The target is a calponin-homology (CH) domain-containing protein from Umbelopsis.

Target sequence: MSFSISEAAMSDAFVEWINTFEHKSHDVDSLVELTDGVILSQVLQEIDPTWFKALSPVTETSDNWMLRFNNLKKLHKLIVRYYEEILGQDIESIPSVNLNAIAKDADSKDLLRLCQLVVALAVQSDNNNMYIELIQSLTQKSQHALMVSIEEVTSSYT

Starting minibinder sequence: QELSKLERLLQSEGNALFWAAFQLRQAMRKLRRRLKRLRSEGDEDDEEDEEEAEEIEAELEVAEEVYRILFDAARQLFKLIQQ

This is the structural model for those sequences.
């Protein structure tokens, strides 16, 4: 499915979707708040608590991007292993994510790619019907944006 | 206002078609894994295993055609709405 969605529309859709999760420590206003991996780890822990564990917050008094990077590496490793071991997807079909760009620069493109892996994981998990229903409760614009993002990961063509 | 209502309805129908296609593709993946196990770990002389494999193959053939129909319909609706 080849539909063009702006980065702003995708960002809004992921914010809306992430904020539907109940066990995260707080709602976010933008994807920049995800750079330390903590909120996404809490979302993933809600999706599969036996596979994912919430990460420790990075202290706000230090702008040490290496701590954010270390959190992101731990989380991303578990995400990729989930796709390989649980979902049986080929590693080559999984979009790459530049974790350095997220940790250092809050790069919007790579933040969107990371969120893409999380939403596609949710709708392929054991409880996928529930996560599809959550997406269907969003605005139609946000639902469509998330559908496009999910298709990019789950397409048999990649 | 009437055009806006129609556009929202078409968006909603496109979304529904996408999820139907997506769910069907997930079911097809499960069947393909079952088929692979039957043929790699099964005894080829076991009539029960071979009968199940043939049933799965028949189901997959129909499912693939239905999937193409649903996915193409969703794709076409989204293209028209985005214009």
């Amino acid at each position: 499915m080849s539909f063009s969605i702006s980065e702003a529309a995708m960002s809004d859709a992921f914010v809306e979707w992430i904020n539907t999760f109940e066990h995260k420590s707080h709602d976010v206003d933008s994807l920049v708040e995800l750079t330390d991996g903590v909120i996404l780890s809490q979302v993933l822990q809600e999706i599969d608590p036996t596979w994912f564990k919430a990460l420790s917050p990075v202290t706000e008094t230090s702008d040490n991007w290496m701590l954010r990077f270390n959190n992101l590496k731990k989380l991303h490793k578990l995400i990729v292993r989930y796709y390989e071991e649980i979902l049986g997807q080929d590693i080559e079909s999984i979009p790459s994510v530049n974790l350095n760009a997220i940790a250092k620069d809050a790069d919007s493109k790579d933040l969107l790619r990371l969120c893409q892996l999380v939403v596609a994981l949710a709708v392929q998990s054991d409880n996928n019907n529930m996560y599809i229903e959550l997406i269907q409760s969003l605005t139609q614009k946000s639902q469509h944006a998330l559908m496009v993002s999910i298709e990019e990961v789950t397409s048999s063509y990649t | 206002q009437e055009l806006s209502k129609l556009e929202r309805l078409l968006q909603s129908e496109g979304n529904a078609l996408f999820w139907a296609a997506f769910q069907l593709r997930q079911a097809m993946r499960k069947l393909r894994r079952r088929l692979k196990r039957l043929r790699s770990e099964g005894d080829e002389d076991d009539e029960e295993d071979e009968e199940e494999a043939e049933e799965i193959e028949a189901e997959l053939e129909v499912a693939e055609e239905v999937y193409r129909i649903l996915f193409d319909a969703a794709r076409q609706l989204f293209k028209l709405i985005q214009q």

All structures and binding effects described here are predicted by computation, and none is an experimental measurement.

## Round 1: K30R

K30, on binder helix 1, has no stable contact with the target. With arginine there, predicted affinity is essentially unchanged. R30 also finds no partner, although binder R29 gains a hydrogen bond to the backbone of target Y157. The starting design remains the baseline, the best design so far.

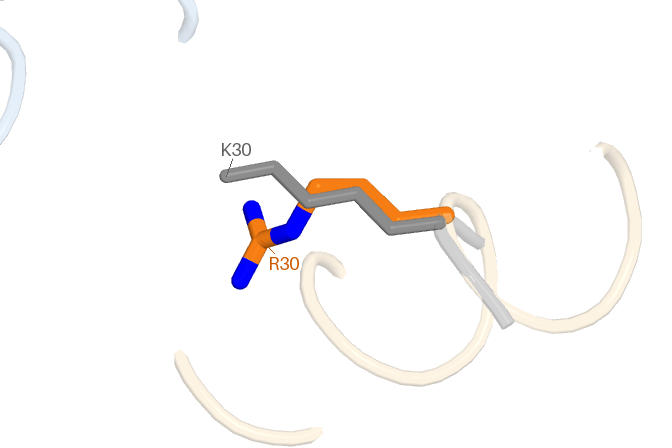
Close-up of K30R, with no target residue near enough to draw; in the close-ups, old side chains are gray, new ones orange and target residues blue. In every panel, a dashed line is a polar contact in that particular model; the text goes by what most predictions agree on, which may be fewer bonds.

## Round 2: Q11H+R29F

On binder helix 1, Q11 rests against target Q140 and R29 hydrogen-bonds to target Q124. Predicted affinity rises, and both swaps enter the baseline. H11 keeps the Q140 contact, F29 lies against the target loop at G88 and Q89, and binder W19 now reaches target V123. A flat ring may suit the exposed backbone around a glycine, but neither swap is tested alone.

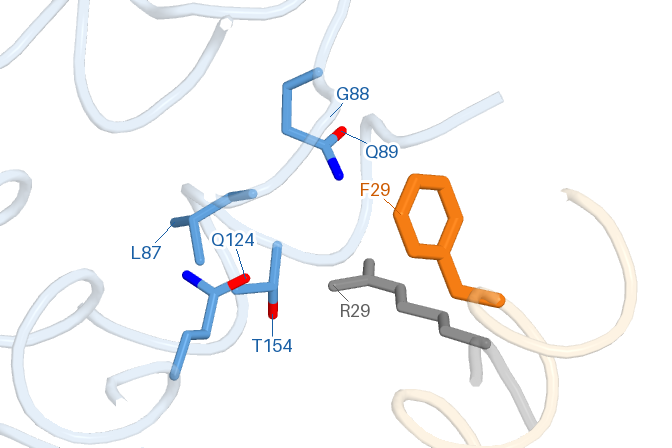
Close-up of R29F with target L87, G88, Q89, Q124 and T154.

## Round 3: F18I+F71E

Binder F18, on helix 1, touches target M1 and M147, while F71, on helix 2, touches target M1 and E151. The pair causes a large fall in predicted affinity and is discarded. I18 retains only M147, E71 makes no lasting contact, and binder N15, F29 and F78 also lose interactions. Isoleucine may cover too little of the methionine surface, and E71 may be repelled by target E151.

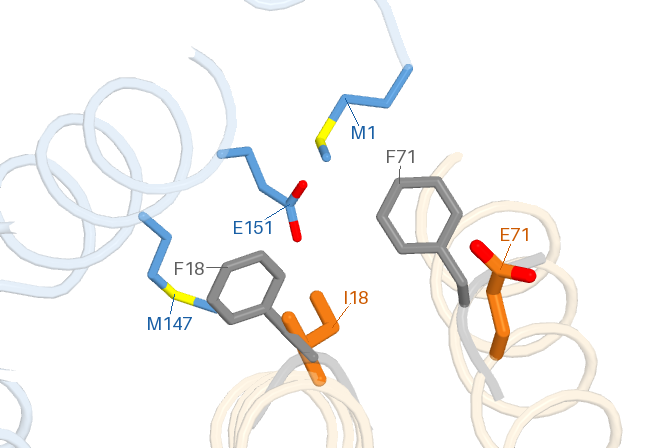
Close-up of F18I+F71E with target M1, M147 and E151.

## Round 4: F18Y+F22V

Binder F18 contacts target M1 and M147, and F22, a helical turn away, sits against target V123, I150 and T154. Predicted affinity falls sharply, so the baseline stands. The binder cannot be placed reliably, which leaves no new contacts to interpret. Valine could underfill the largely nonpolar site of F22, and the tyrosine hydroxyl could fit poorly near the methionines.

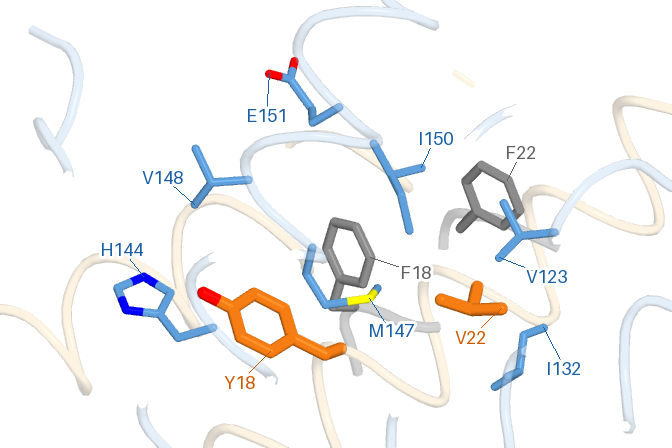
Close-up of F18Y+F22V with target V123, I132, M147, I150 and E151 among the residues drawn.

## Round 5: Q23Y

Q23, on binder helix 1, hydrogen-bonds to target N129. Tyrosine makes predicted affinity fall and is not kept. Y23 preserves the bond and adds contact with target I132, but binder F18, W19 and F22 lose target M1, V123 and T154, respectively. The bulky ring may nudge the helix, costing its neighbors more than it gains.

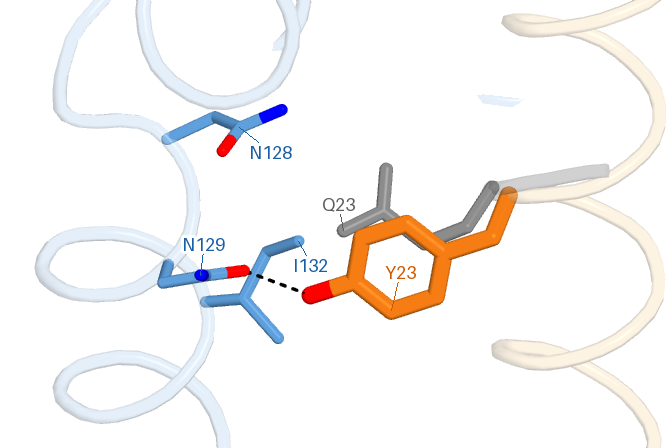
Close-up of Q23Y with target N128, N129 and I132.

## Round 6: N15L+F78A

Binder N15, on helix 1, hydrogen-bonds to target Q140 and Q143 and touches M147. F78, on helix 2, covers target M1, F3, H144 and M147. Predicted affinity falls steeply, and the pair is rejected. L15 lies against target Q140, Q143, H144 and M147, whereas A78 reaches only F3. Binder H11, W19 and Q26 also lose contacts. Removing the ring probably leaves a gap, although this round cannot separate that from the loss of the asparagine's bonds.

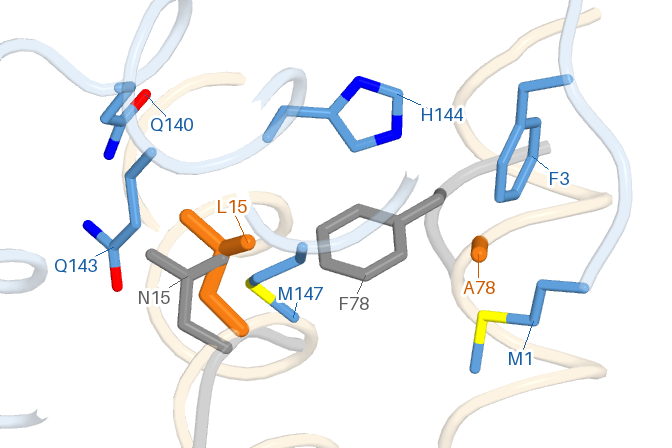
Close-up of N15L+F78A with target M1, F3, Q140, Q143, H144 and M147.

## Round 7: F22D+Q26K

On binder helix 1, F22 meets target V123, I150 and T154, while Q26 leans on and hydrogen-bonds to target Q124. The fall in predicted affinity is large, and neither swap is retained. The modelled binding arrangement is too uncertain to assign contacts. Placing aspartate's charge against valine and isoleucine is probably costly, and lysine may not reproduce the glutamine's bond.

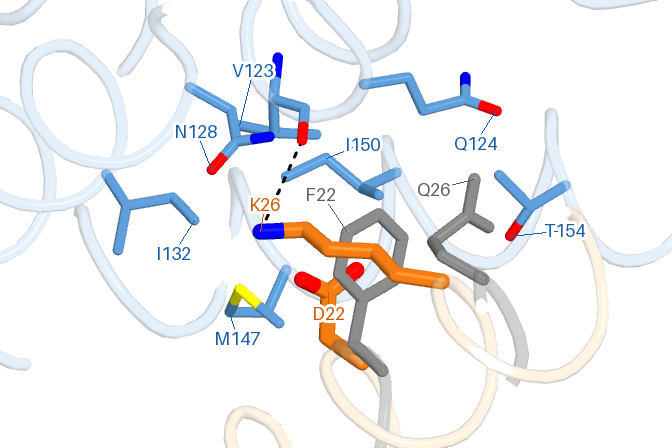
Close-up of F22D+Q26K with target V123, Q124, I132, I150 and T154 among the residues drawn.

## Round 8: R33K

R33, on binder helix 1, lies against target G88. Lysine leaves predicted affinity about level, so the baseline keeps arginine. K33 hydrogen-bonds to the G88 backbone and forms a salt bridge with target D90. Such bonds may bring little net benefit at the edge of an interface, where water competes for the same groups.

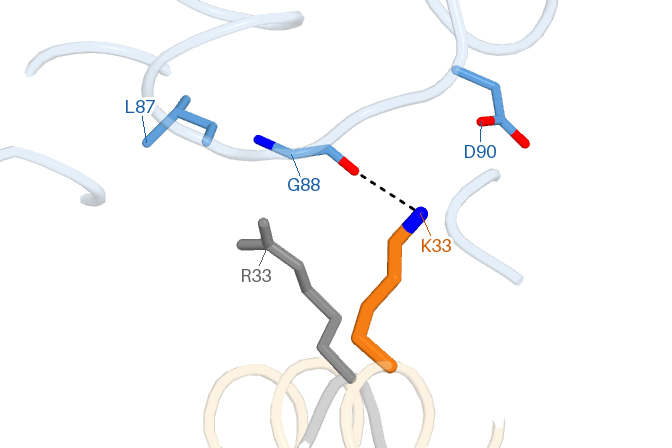
Close-up of R33K with target L87, G88 and D90.

## Round 9: F18Y+R33Q

Binder F18 touches target M1 and M147, and R33 touches target G88. Predicted affinity falls far below the baseline, which is retained. Y18 contacts target H144 and M147 instead, and Q33 has no consistent partner. Binder N15 loses target Q143 and M147 while gaining a bond to the Q140 backbone, and W19 loses target V123. These shifts cluster around position 18, suggesting that tyrosine disturbs the fit, though a cost from Q33 is not excluded.

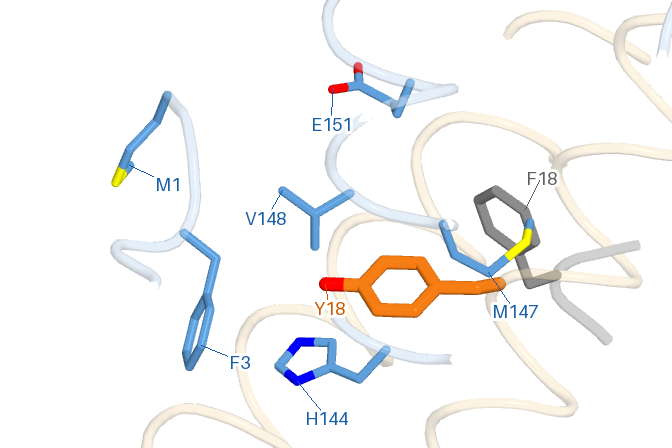
Close-up of F18Y with target M1, F3, H144, M147, V148 and E151.

## Round 10: F18W+F71Y

Binder F18 rests on target M1 and M147, and F71 on target M1 and E151. Together the swaps make predicted affinity rise, and both are carried forward. W18 keeps both methionines and extends to target I150 and E151. Y71 hydrogen-bonds to E151, while binder R25 loses its salt bridge to that residue. The larger indole probably covers the target helix more fully and the hydroxyl suits the carboxylate, but their separate contributions are unknown.

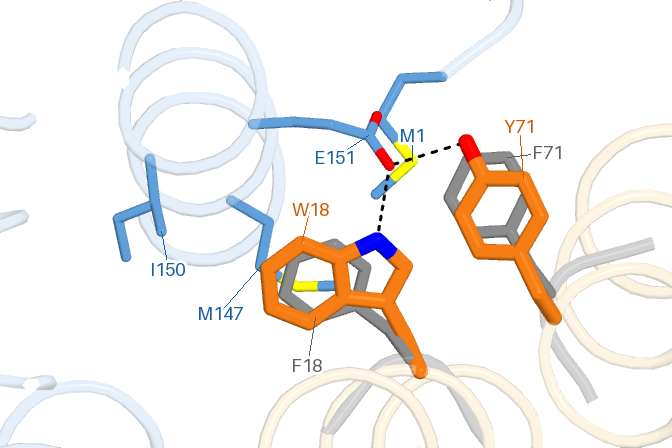
Close-up of F18W+F71Y with target M1, M147, I150 and E151.

## Round 11: W18Y+Q82A

Binder W18 spans target M1, M147, I150 and E151, while Q82, on helix 2, has no persistent contact in this baseline. A large fall in predicted affinity follows, and the swaps are dropped. Y18 sits against target H144, M147 and V148, and A82 remains unengaged. As in round 9, binder N15 rearranges and W19 loses target V123. The repeated pattern implicates tyrosine, whose hydroxyl may steer the ring into a less favorable position.

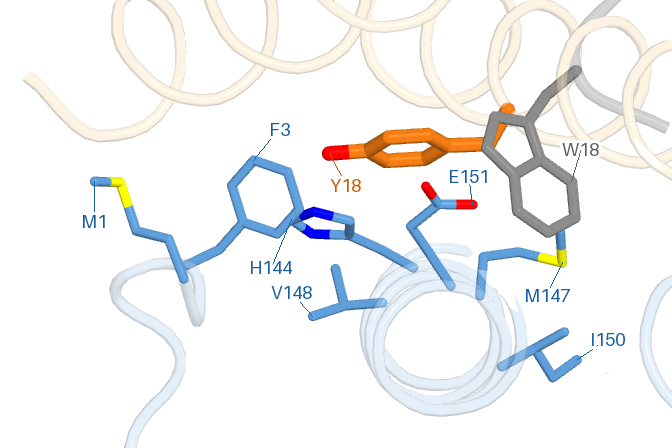
Close-up of W18Y with target M1, H144, M147, V148, I150 and E151 among the residues drawn.

## Round 12: H11F+F78Y

Binder H11 touches target Q140, and F78 touches target F3 and M147. Predicted affinity falls, leaving the baseline as it is. F11 adds target F3 and H144, and Y78 adds target M1 and H144. Binder N15 loses its hydrogen bond to target Q143, while W19 gains one, and R33 bonds to the target L87 backbone. The broader contacts do not explain the decline, and neither swap can be singled out.

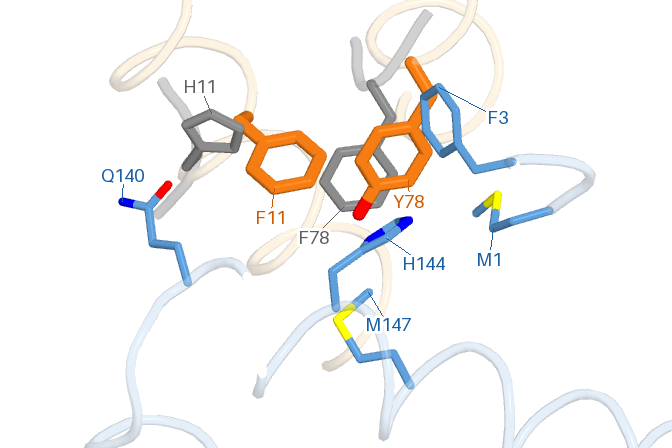
Close-up of H11F+F78Y with target M1, F3, Q140, H144 and M147.

## Round 13: R33A

In this baseline, binder R33 only grazes target I86, L87 and G88. Trimming it to alanine has no clear effect on predicted affinity, and the swap is not adopted. A33 stays clear of the target, and binder W19 loses target Q136. Position 33 appears to contribute little, which strengthens the case against Y18 in round 9.

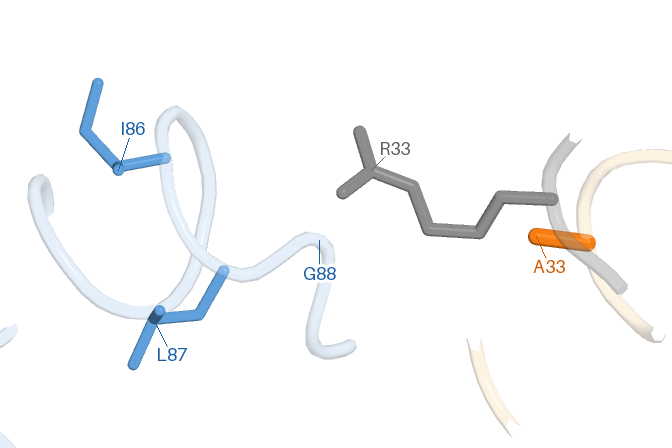
Close-up of R33A with target I86, L87 and G88.

## Round 14: Y71W

Binder Y71 lies against target E151 and hydrogen-bonds to it. Predicted affinity holds roughly steady with tryptophan, so tyrosine stays. W71 keeps the contact without the bond, binder R25 regains its salt bridge to E151, and binder F29 trades target Q89 for Y157. The hydroxyl seems dispensable, perhaps because R25 can partner the carboxylate instead.

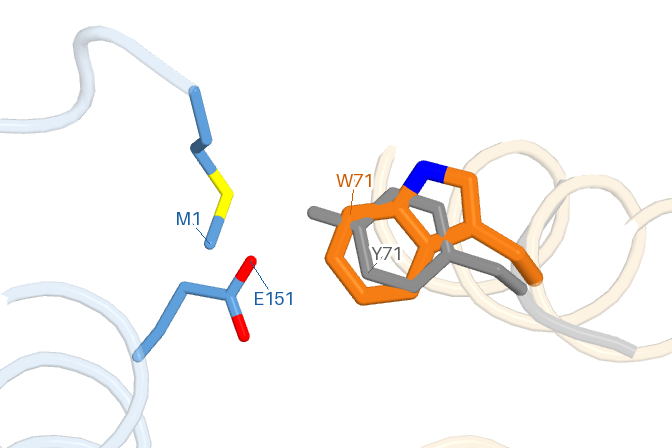
Close-up of Y71W with target M1 and E151.

## Round 15: N15L

Binder N15 hydrogen-bonds to target Q140 and Q143 and touches M147. With leucine as the only change, predicted affinity rises, and L15 joins the baseline. It nestles against Q143 and M147. Binder R8 gains a backbone hydrogen bond to Q140 and H11 now touches and bonds to target H144, although W19 loses M147. A nonpolar side chain beside the methionine apparently outweighs the lost bonds. This points to F78A as the liability in round 6, though the baseline then was different.

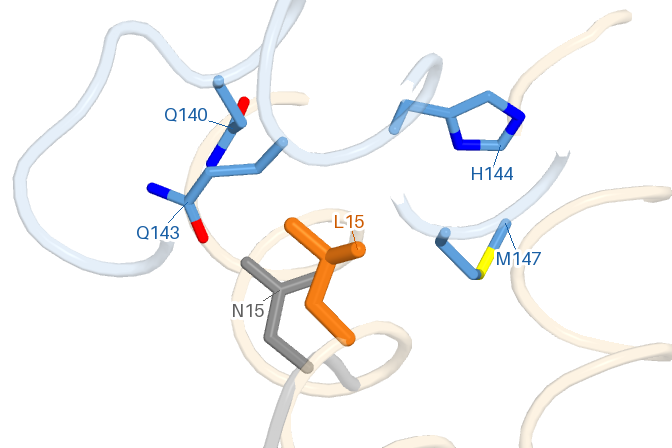
Close-up of N15L with target Q140, Q143, H144 and M147.

## Round 16: A20D

A20, on binder helix 1, does not engage the target. Aspartate leaves predicted affinity much the same and is not carried forward. D20 makes no stable contact either, so the charge is probably tolerated because it lies outside the interface.

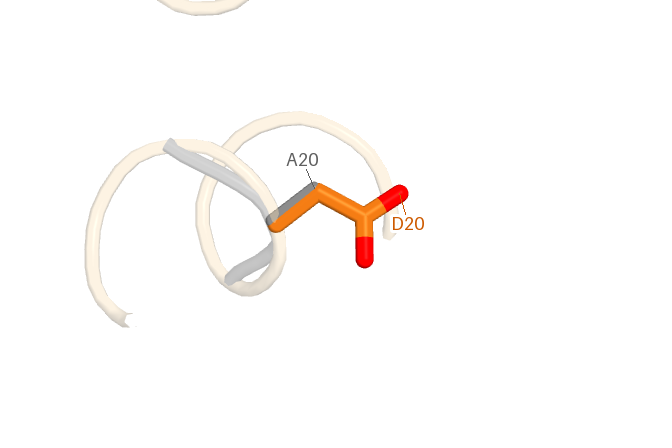
Close-up of A20D, with no target residue near enough to draw.

## Round 17: W19F+R33K

Binder W19, on helix 1, contacts target V123, I132, I135, Q136 and I150, while R33 touches target G88. Predicted affinity falls, and the baseline is kept. F19 holds I132, I135 and Q136 but misses V123 and I150. K33 bonds to the G88 backbone, and binder H11 loses its bond to target H144. Since R33K alone was neutral on an earlier baseline, the smaller ring at position 19 is the likelier cause.

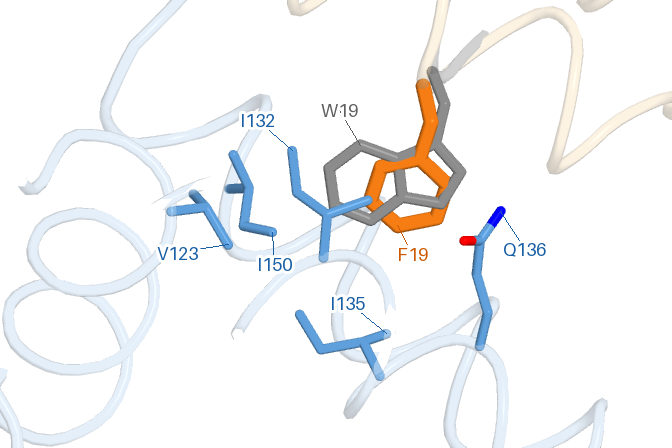
Close-up of W19F with target V123, I132, I135, Q136 and I150.

## The best design and the target's preferences

The best design comes from round 15 and carries Q11H+N15L+F18W+R29F+F71Y. Its predicted affinity is far above that of the starting design, and its interface is modelled with confidence.

Final sequence: QELSKLERLLHSEGLALWWAAFQLRQAMFKLRRRLKRLRSEGDEDDEEDEEEAEEIEAELEVAEEVYRILYDAARQLFKLIQQ

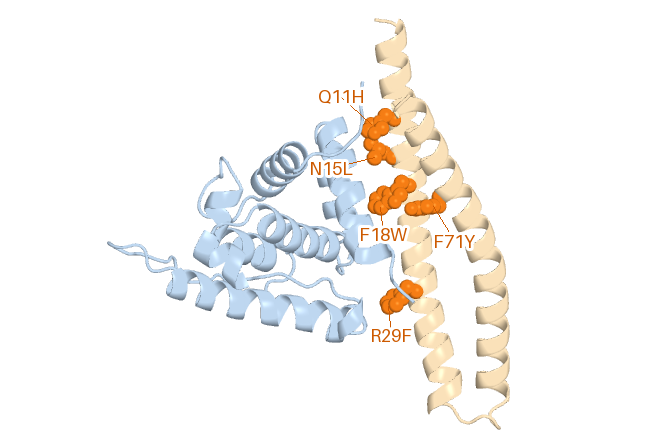
The whole final complex, with the target pale blue, the binder pale orange and side chains that differ from the start as orange spheres.

The predictions favor a hydrophobic core on binder helix 1: leucine at 15 beside target M147, tryptophan at 18 across M147, I150 and E151, tryptophan at 19 reaching from I132 and I135 to V123 and I150, and phenylalanine at 22 against V123, I150 and T154. On helix 2, they favor phenylalanine at 78, over target H144 and M147. Position 71 accepts tyrosine or tryptophan, although Y71 makes no steady contact in the final model. Apart from L15, the evidence for the core comes from paired swaps.

Around the core, the favored design matches polar target groups with polar side chains. Binder H11 bonds to target Q140 and H144, Q23 to N129, R25 to E151 and T154, and Q26 to Q124, while the aromatic F29 covers target G88, Q89 and Y157. Binder positions 20, 30 and 33 appear tolerant.

The predictions argue against smaller side chains at binder positions 18, 19, 22 and 78, tyrosine at 18 or 23, and acidic residues at 22 or 71. Added contacts alone do not ensure a predicted gain, and the models favor those that leave the aromatic core well seated.